# Side-chain replacements in a nanobody designed against a Dyadobacter BppU N-terminal domain-containing protein

Target sequence: MPTSTTGPATGLDINVYRGDTMERFIQIKRNGVEEQLSDHQFRMQVRSASVVIIELTTDPNGGITFEQTPGGVLALVIDAAKMSTLNPGTYQFDMQQTYAVTGKVKTRFRGTCTITDDVTKPLS

Starting nanobody sequence: EVQLVESGGGVVQPGGSLRLSCVASRITFDDHEIAWYRQTPGNQRDWLATIIDEDLIIYADSVKGRFTVSRDNAKNTVYLQMNSLRPEDTALYYCRDENTGYWGQGTLVTVSS

Structure prediction before any mutation:
Amino acid sequence: MPTSTTGPATGLDINVYRGDTMERFIQIKRNGVEEQLSDHQFRMQVRSASVVIIELTTDPNGGITFEQTPGGVLALVIDAAKMSTLNPGTYQFDMQQTYAVTGKVKTRFRGTCTITDDVTKPLS
Amino acid sequence: EVQLVESGGGVVQPGGSLRLSCVASRITFDDHEIAWYRQTPGNQRDWLATIIDEDLIIYADSVKGRFTVSRDNAKNTVYLQMNSLRPEDTALYYCRDENTGYWGQGTLVTVSS
């Protein structure tokens, strides 16, 4: 069941099992046209209330990469080892885009991230 | 009453393409977030993609590069273009208006040789 109940600024409920790799692909266009995203920086924080649980960035090894040209697509990745360290629960996130040339910052979207314990062996 | 109606489902060979449509009545999609899901028997609905606006679309790994979402506000319609279809894409496909929580009835896609 989809769990998104939030307003127009949100469009993604990420549901992932603890211990799985989380991967999502975000296409960003400008006025309907594919945009060169490598001129921008992106940052996403996943939070429990005011506490940041995970931060993804376009910095090296930051978990956000630009897909091969063309396309205007970001890949968001949290590897399985890191996912295994997270407590099950529902968290909020948003994604910010920063223009490298001007420093302008824009929140592109927000949503929820639900992490489910995939352990099904109650006797082990 | 608000209704979302999917159409365009059918039977297609592996490697083939289909375009699904989601049309709303009694509401407008103009600035709504519209998502596509699919479901196989005995399983939960899997999220595939969401169009937040015409410049921001989010895809699941399973369909990235093969499926695209677009909208035509003049027709109050959101589309799912499915390319390079595989047998595992066989499912009942639904649209959902994330702003209102309404679901469509689903359209069946079967990918078989």

The site on this Dyadobacter protein centres on a strand running through F25, I26, Q27 and I28 into the K29–G32 loop, with A9–L12, R108 and F109 nearby. The nanobody's CDR2 lies along that strand, pairing D55, I57 and Y59 backbone to backbone with the target's K29, Q27 and F25, respectively. Each chain is numbered sequentially, without an antibody numbering scheme, and all replacements are in the binder. Every structure and binding outcome here is computed, not measured.

## Round 1: L56I and Y59V

The predicted outcome for L56I with Y59V, compared with the starting design, is a large gain. In CDR2, residue 56 stays against the target's F109 but trades I26 for I28. Residue 59 keeps its backbone bond to F25 and now rests on that residue instead of Q27. Binder D55 gains a salt bridge to the target's R108, while framework residues T68 and V69 form hydrogen bonds with Q27 and K29.

Isoleucine and valine branch at the β-carbon and favor extended backbones, which may suit this strand pairing. Neither can be credited alone, and both are carried forward.

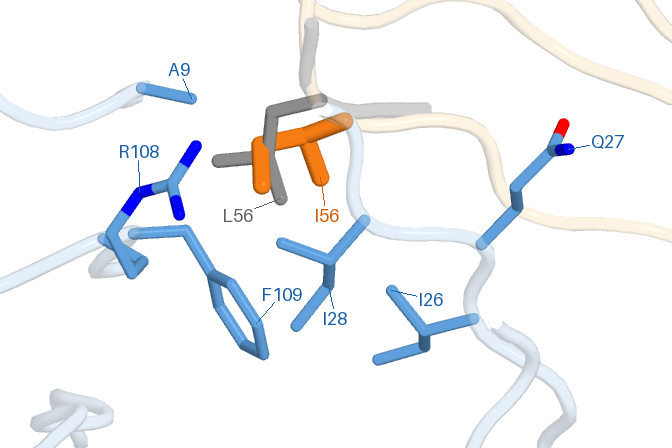
L56I near target I26, I28 and F109, with the old side chain in gray, the new one in orange and target residues in blue. These views use one predicted model apiece and draw its polar contacts as dashes; only those that persist from model to model count as bonds in the text.

## Round 2: E33D

For E33D, the model expects binding to fall sharply. The CDR1 glutamate only grazes the target's T10, G11 and L12, yet shortening it leaves no reliably placed complex. Such faint contacts do not explain the loss, and E33 stays.

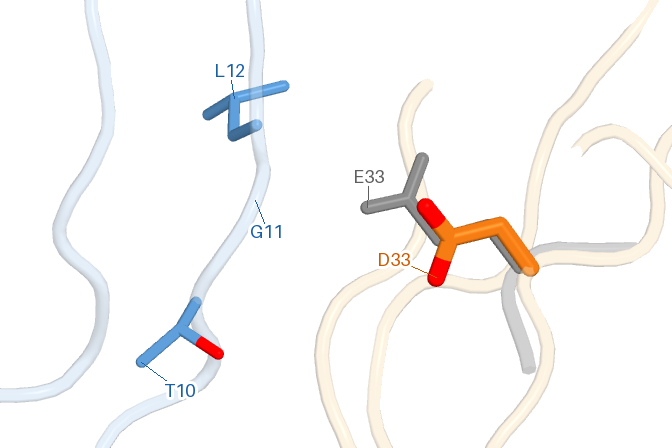
E33D laid onto the earlier design's pose, beside target T10, G11 and L12.

## Round 3: D55T and I58S

With D55T and I58S included, the binder is predicted to fall far short of the best design so far, and its position becomes uncertain. D55 had lain against the target's K29, R30 and N31, hydrogen-bonded to the backbone of N31 and G32, and paired with R108. Threonine lacks its charge, while serine at 58 offers less nonpolar surface to the target's L12. Either could be responsible, and neither is kept.

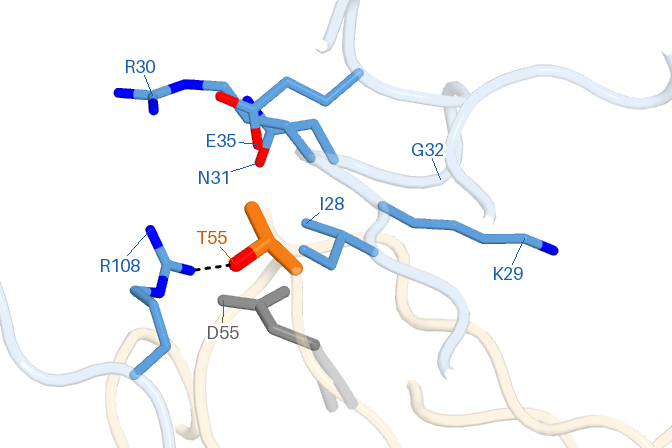
D55T beside the target's K29–G32 loop and R108.

## Round 4: D55S

Predicted affinity following D55S turns out much lower, with no dependable binding geometry. This isolates position 55. A short, neutral hydroxyl probably cannot replace a carboxylate that engages both the target's loop backbone and the positive R108, so the aspartate remains.

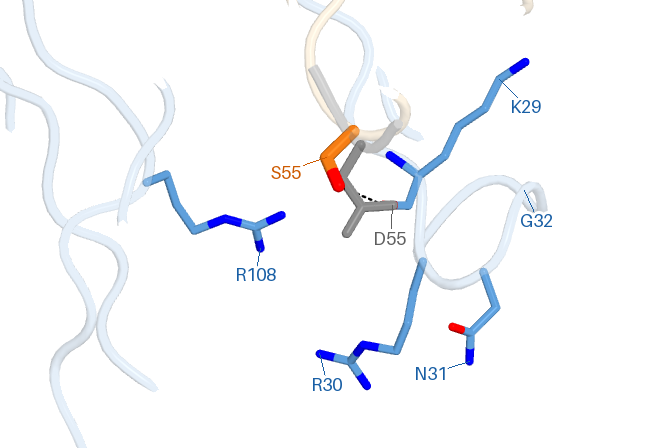
D55S with target K29, R30, N31, G32 and R108.

## Round 5: I56N and V59F

Together, I56N and V59F make the binder a much weaker one in the model, which cannot settle on a complex. Asparagine puts a polar amide where isoleucine met the target's hydrophobic I28 and F109, and phenylalanine adds a ring where valine met F25. Both are plausible liabilities, and the pair is dropped.

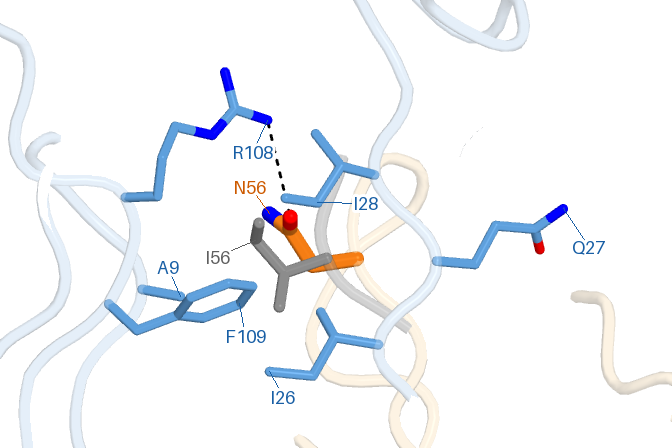
I56N among target I26, I28, R108 and F109.

## Round 6: I56Y

Relative to the best design so far, I56Y is predicted to bind far worse, and no credible arrangement emerges. The space by the target's I28 and F109 accepts leucine or isoleucine but may be too confined for a rigid aromatic ring. I56 is retained.

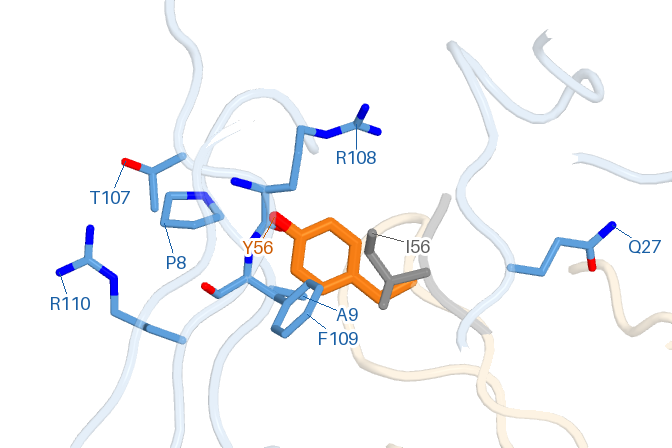
I56Y superimposed on the earlier design's pose, near target A9, R108 and F109.

## Round 7: E33Q and D53T

The computed outcome for E33Q with D53T is a gain. Where glutamate merely brushed the target, Q33 forms a hydrogen bond with the backbone of G11. In CDR2, T53 rests on the target's A9 as aspartate did.

Both replacements remove a negative charge beside an uncharged stretch, which may lower the cost of excluding water, and glutamine can also donate a hydrogen bond. Their contributions are not separated, and both join the best design so far.

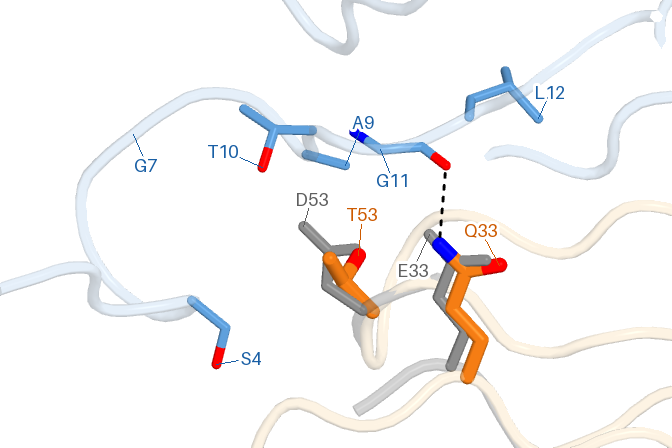
E33Q and D53T beside target A9, T10, G11 and L12.

## Round 8: D55E

For D55E, the model expects binding to drop steeply. Glutamate preserves the contacts with the target's K29 and the salt bridge to R108, but loses those with R30, N31 and G32. Binder T53 and I56 also leave A9, although I56 gains R108 and I58 gains I26. Charge alone thus seems insufficient: the extra methylene probably carries the carboxylate out of register with the loop. D55 stays.

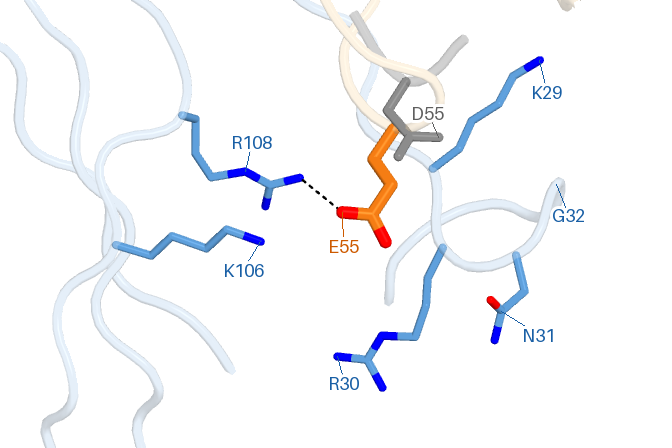
D55E against the target's K29–G32 loop, with K106 and R108.

## Round 9: D55Q and V59I

As long as it carries D55Q and V59I, the binder is expected to trail the best design so far by a wide margin. Q55 keeps only its contacts with the target's K29, losing the rest of the loop and the salt bridge. I59 retains the backbone bond to F25 but leans on Q27 instead. The earlier results make position 55 the likelier cause, though this round cannot prove it. Both are discarded.

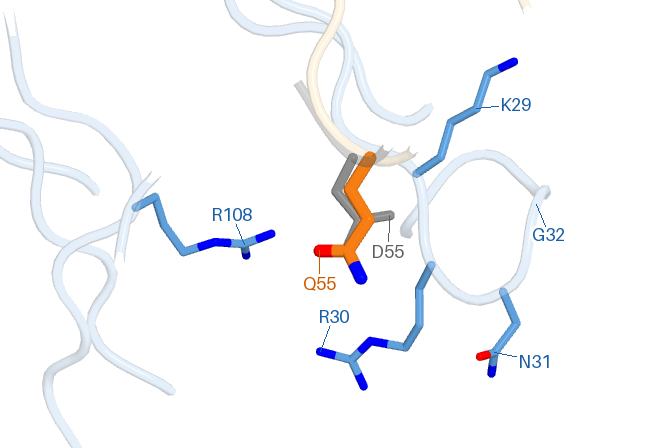
D55Q near target K29, N31, G32 and R108.

## Round 10: E54G and D55E

Modelled affinity following E54G and D55E turns out far lower, and the binder finds no well-defined position. E54 had only skimmed the target's K29, N31 and G32. Glycine may loosen CDR2, but D55E is already costly alone, so little can be concluded about position 54. Neither is adopted.

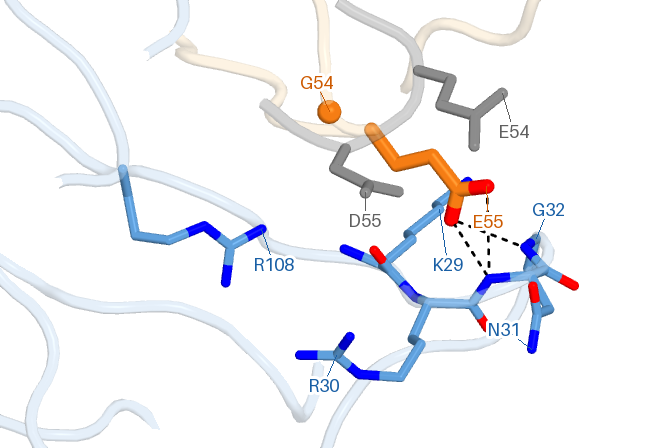
D55E and E54G beside target K29–G32 and R108.

## Round 11: D55G and I57L

The combination of D55G and I57L renders the binder much less potent in prediction, without a trustworthy complex. Glycine removes the side chain that held the target's loop. Leucine removes β-branching from a residue that paired with the backbone of Q27 and lay against K29. Losing the aspartate could suffice to explain the result, and both are set aside.

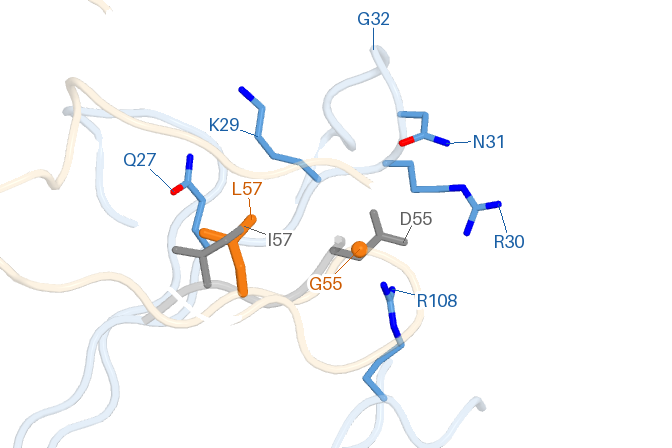
D55G and I57L with target Q27, K29–G32 and R108.

## Round 12: I52L and V59Y

Relative to the best design so far, I52L with V59Y is predicted to bind worse. In CDR2, L52 meets the target's A9 and L12 more firmly than isoleucine did. Y59 keeps its backbone bond to F25 but shifts its packing to Q27, adding a hydrogen bond there. Binder W47 and I58 gain contact with R24, yet D55 loses its salt bridge and I57 leaves K29. The new contacts apparently fail to repay those lost, and the pair is not kept.

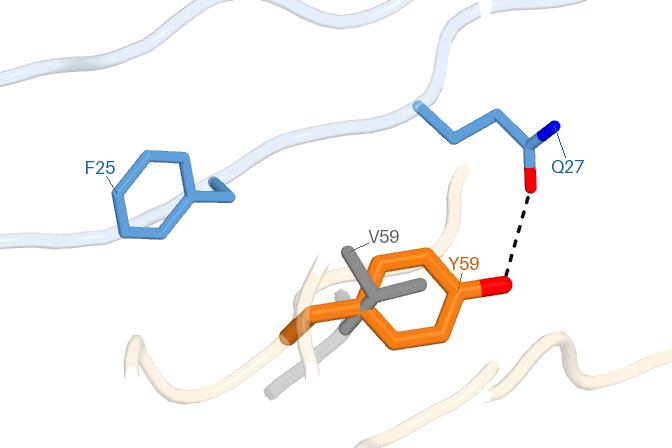
V59Y beside target F25 and Q27.

## Round 13: I56V and V59Y

The predicted result of I56V with V59Y is a large loss. Valine, one carbon smaller, only grazes the target surface where isoleucine sat against A9, I28 and F109. Y59 keeps just its backbone bond to F25. The D55 salt bridge and the hydrogen bonds from binder T68 and V69 disappear. Position 56 may need isoleucine's volume as well as its branching, though tyrosine could share the blame. Neither is carried forward.

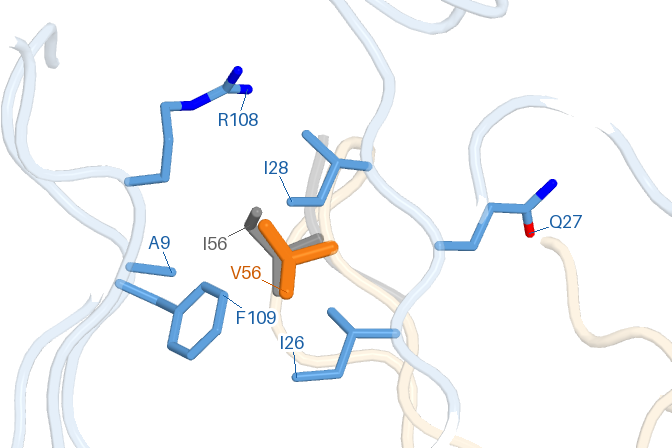
I56V facing target A9, I28, R108 and F109.

## Round 14: E54H

For E54H, the model expects binding to hold about level. Like glutamate, histidine makes only glancing contact with the target's K29 and G32, suggesting that this position depends little on negative charge. E54 remains in place.

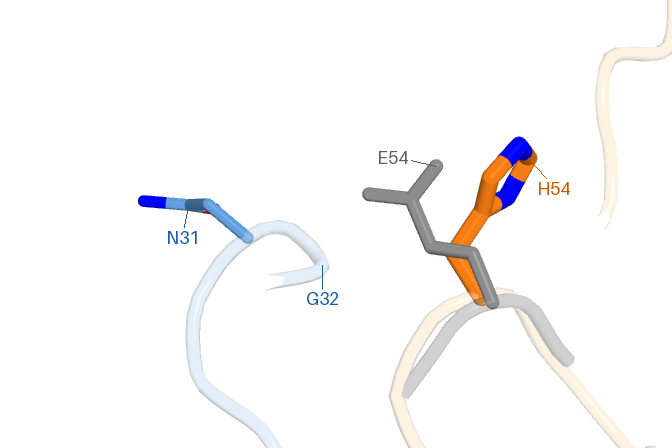
E54H near target N31 and G32.

## Round 15: I58P

With I58P included, the binder is predicted to outbind the best design so far. Proline lies against the target's L12 as isoleucine did, and binder E54 settles onto G32. Proline often disrupts strands because it lacks an amide hydrogen, but here the backbone bonds come from the flanking residues, 57 and 59. Its ring may stiffen CDR2 in a useful shape, although the contacts alone say little about why it helps. P58 is carried forward.

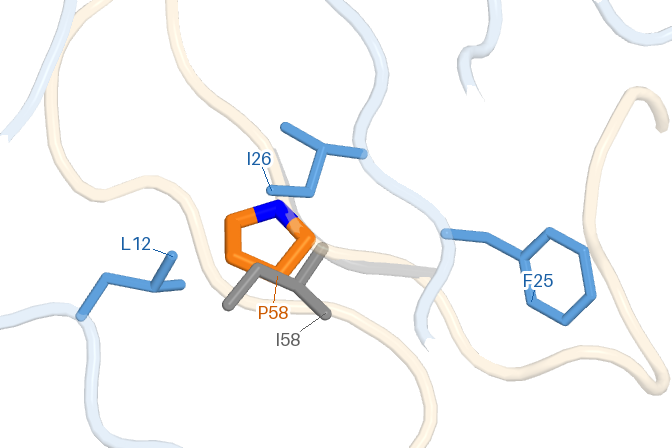
I58P with target L12, F25 and I26.

## Round 16: D55E and I56M

Computed affinity following D55E and I56M turns out much lower. E55 again keeps the target's K29 and R108 while losing R30, N31 and G32. The flexible M56 touches only F109, giving up A9, I28 and R108. Binder E54 also leaves the loop, and P58 leaves L12. Methionine's own cost cannot be separated from that of glutamate, and both are dropped.

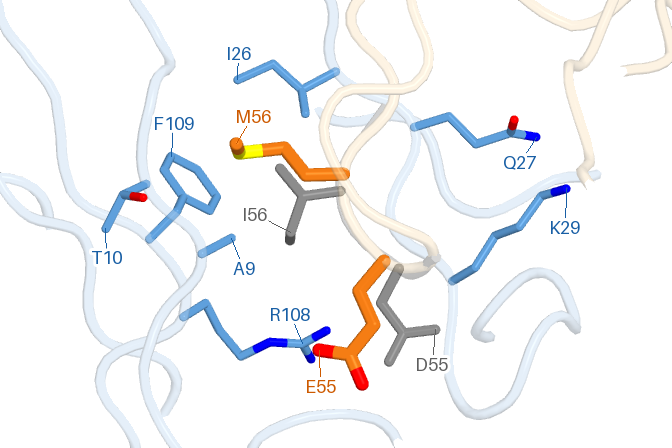
D55E and I56M among target A9, K29, R108 and F109.

## Round 17: Q33H and D55Q

Q33H together with D55Q leaves the binder far less potent in the model. Q33, which by now hydrogen-bonds to the backbone of the target's T10, gives way to a histidine with no consistent contact. Q55 keeps the backbone bond to K29, but loses the remaining loop contacts and offers R108 a hydrogen bond in place of a salt bridge. Both positions give up polar interactions, so either may contribute. Neither is retained.

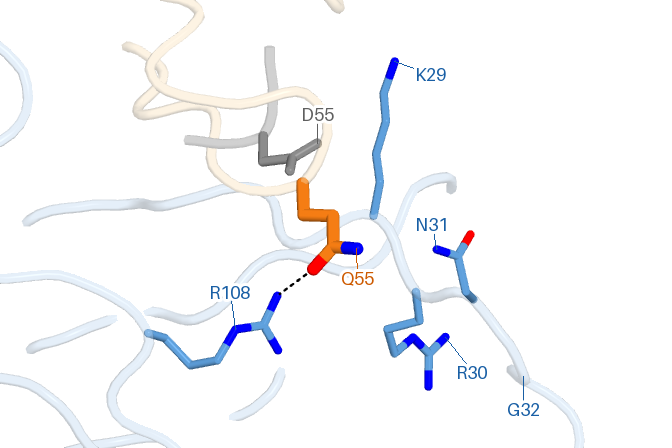
D55Q alongside target K29–G32 and R108.

## Round 18: I52L and V59Y

Relative to the best design so far, which now contains P58, I52L with V59Y is again predicted to bind worse. Residue 52 meets the target's L12 either way, and Y59 once more trades packing on F25 for packing and a hydrogen bond at Q27. Binder E54 loses N31 and G32, and I57 loses K29 as in round 12. This recurrence suggests that the pair unsettles CDR2 near the target's loop. I52 and V59 stay.

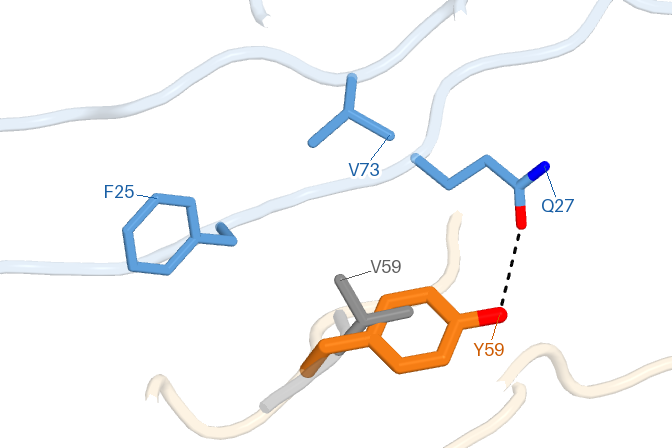
V59Y with target F25, Q27 and V73.

## Round 19: D55F

The modelled outcome for D55F is a large loss, with no convincing complex. A bulky, nonpolar ring can neither hydrogen-bond to the backbone of the target's N31 and G32 nor form a salt bridge with R108, which probably accounts for the result. D55 is kept.

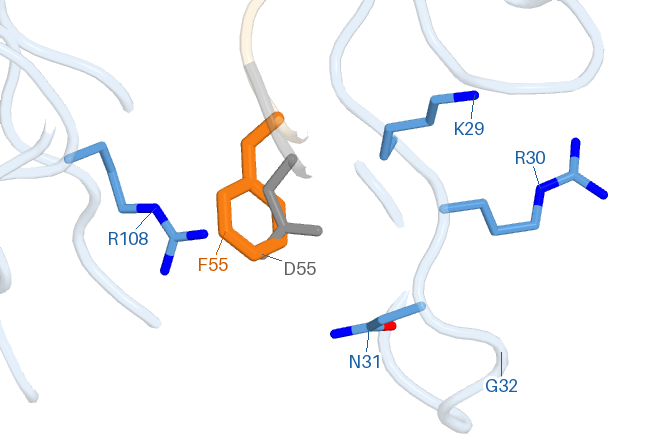
D55F at the target's K29–G32 loop and R108.

## The resulting design and what the target favors

The best design overall comes from round 15 and carries E33Q, D53T, L56I, I58P and Y59V. It is predicted to bind far better than the starting nanobody, with a confidently modelled interface.

Final sequence: EVQLVESGGGVVQPGGSLRLSCVASRITFDDHQIAWYRQTPGNQRDWLATIITEDIIPVADSVKGRFTVSRDNAKNTVYLQMNSLRPEDTALYYCRDENTGYWGQGTLVTVSS

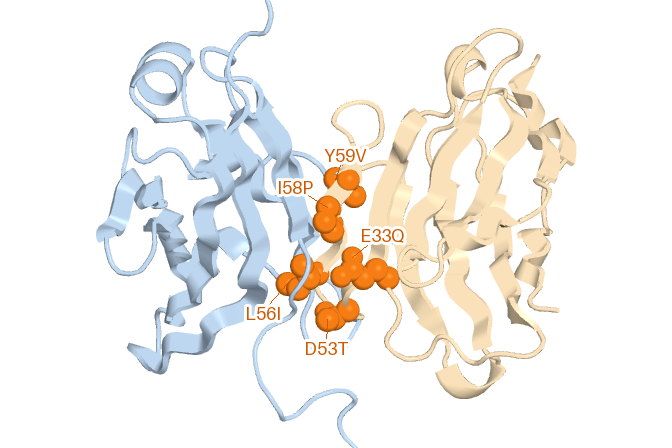
The whole final complex, with the target in pale blue, the binder in pale orange and side chains that differ from the start as orange spheres.

The predictions favor a CDR2 that pairs with the target's F25, Q27 and K29 through the backbone of binder residues 59, 57 and 55. The clearest requirement is aspartate at 55, whose length and charge appear to let it engage the K29–G32 loop and R108 together. Every variant lacking it fares far worse, even with glutamate.

Position 56 favors a medium-sized, branched hydrophobic side chain, with isoleucine spanning the target's A9, I28 and F109. Compact nonpolar residues suit the rest of the strand: I57 against K29, P58 beside I52 on L12, and V59 on F25. Neutral, polar Q33 and T53 are favored as a pair beside the target's A9–G11, while position 54 tolerates glutamate or histidine. The binder's framework adds support through K64, which forms a salt bridge with the target's E67, and through hydrogen bonds from T68 and V69 to Q27 and K29.

The predictions argue most directly against replacing D55, placing tyrosine at 56 or placing aspartate at 33. Asparagine, valine or methionine at 56, and larger residues at 59, also accompany predicted losses, but only in combination with other replacements. Throughout, a new contact appears to be worth little if it comes at the expense of CDR2's hold on the target's loop.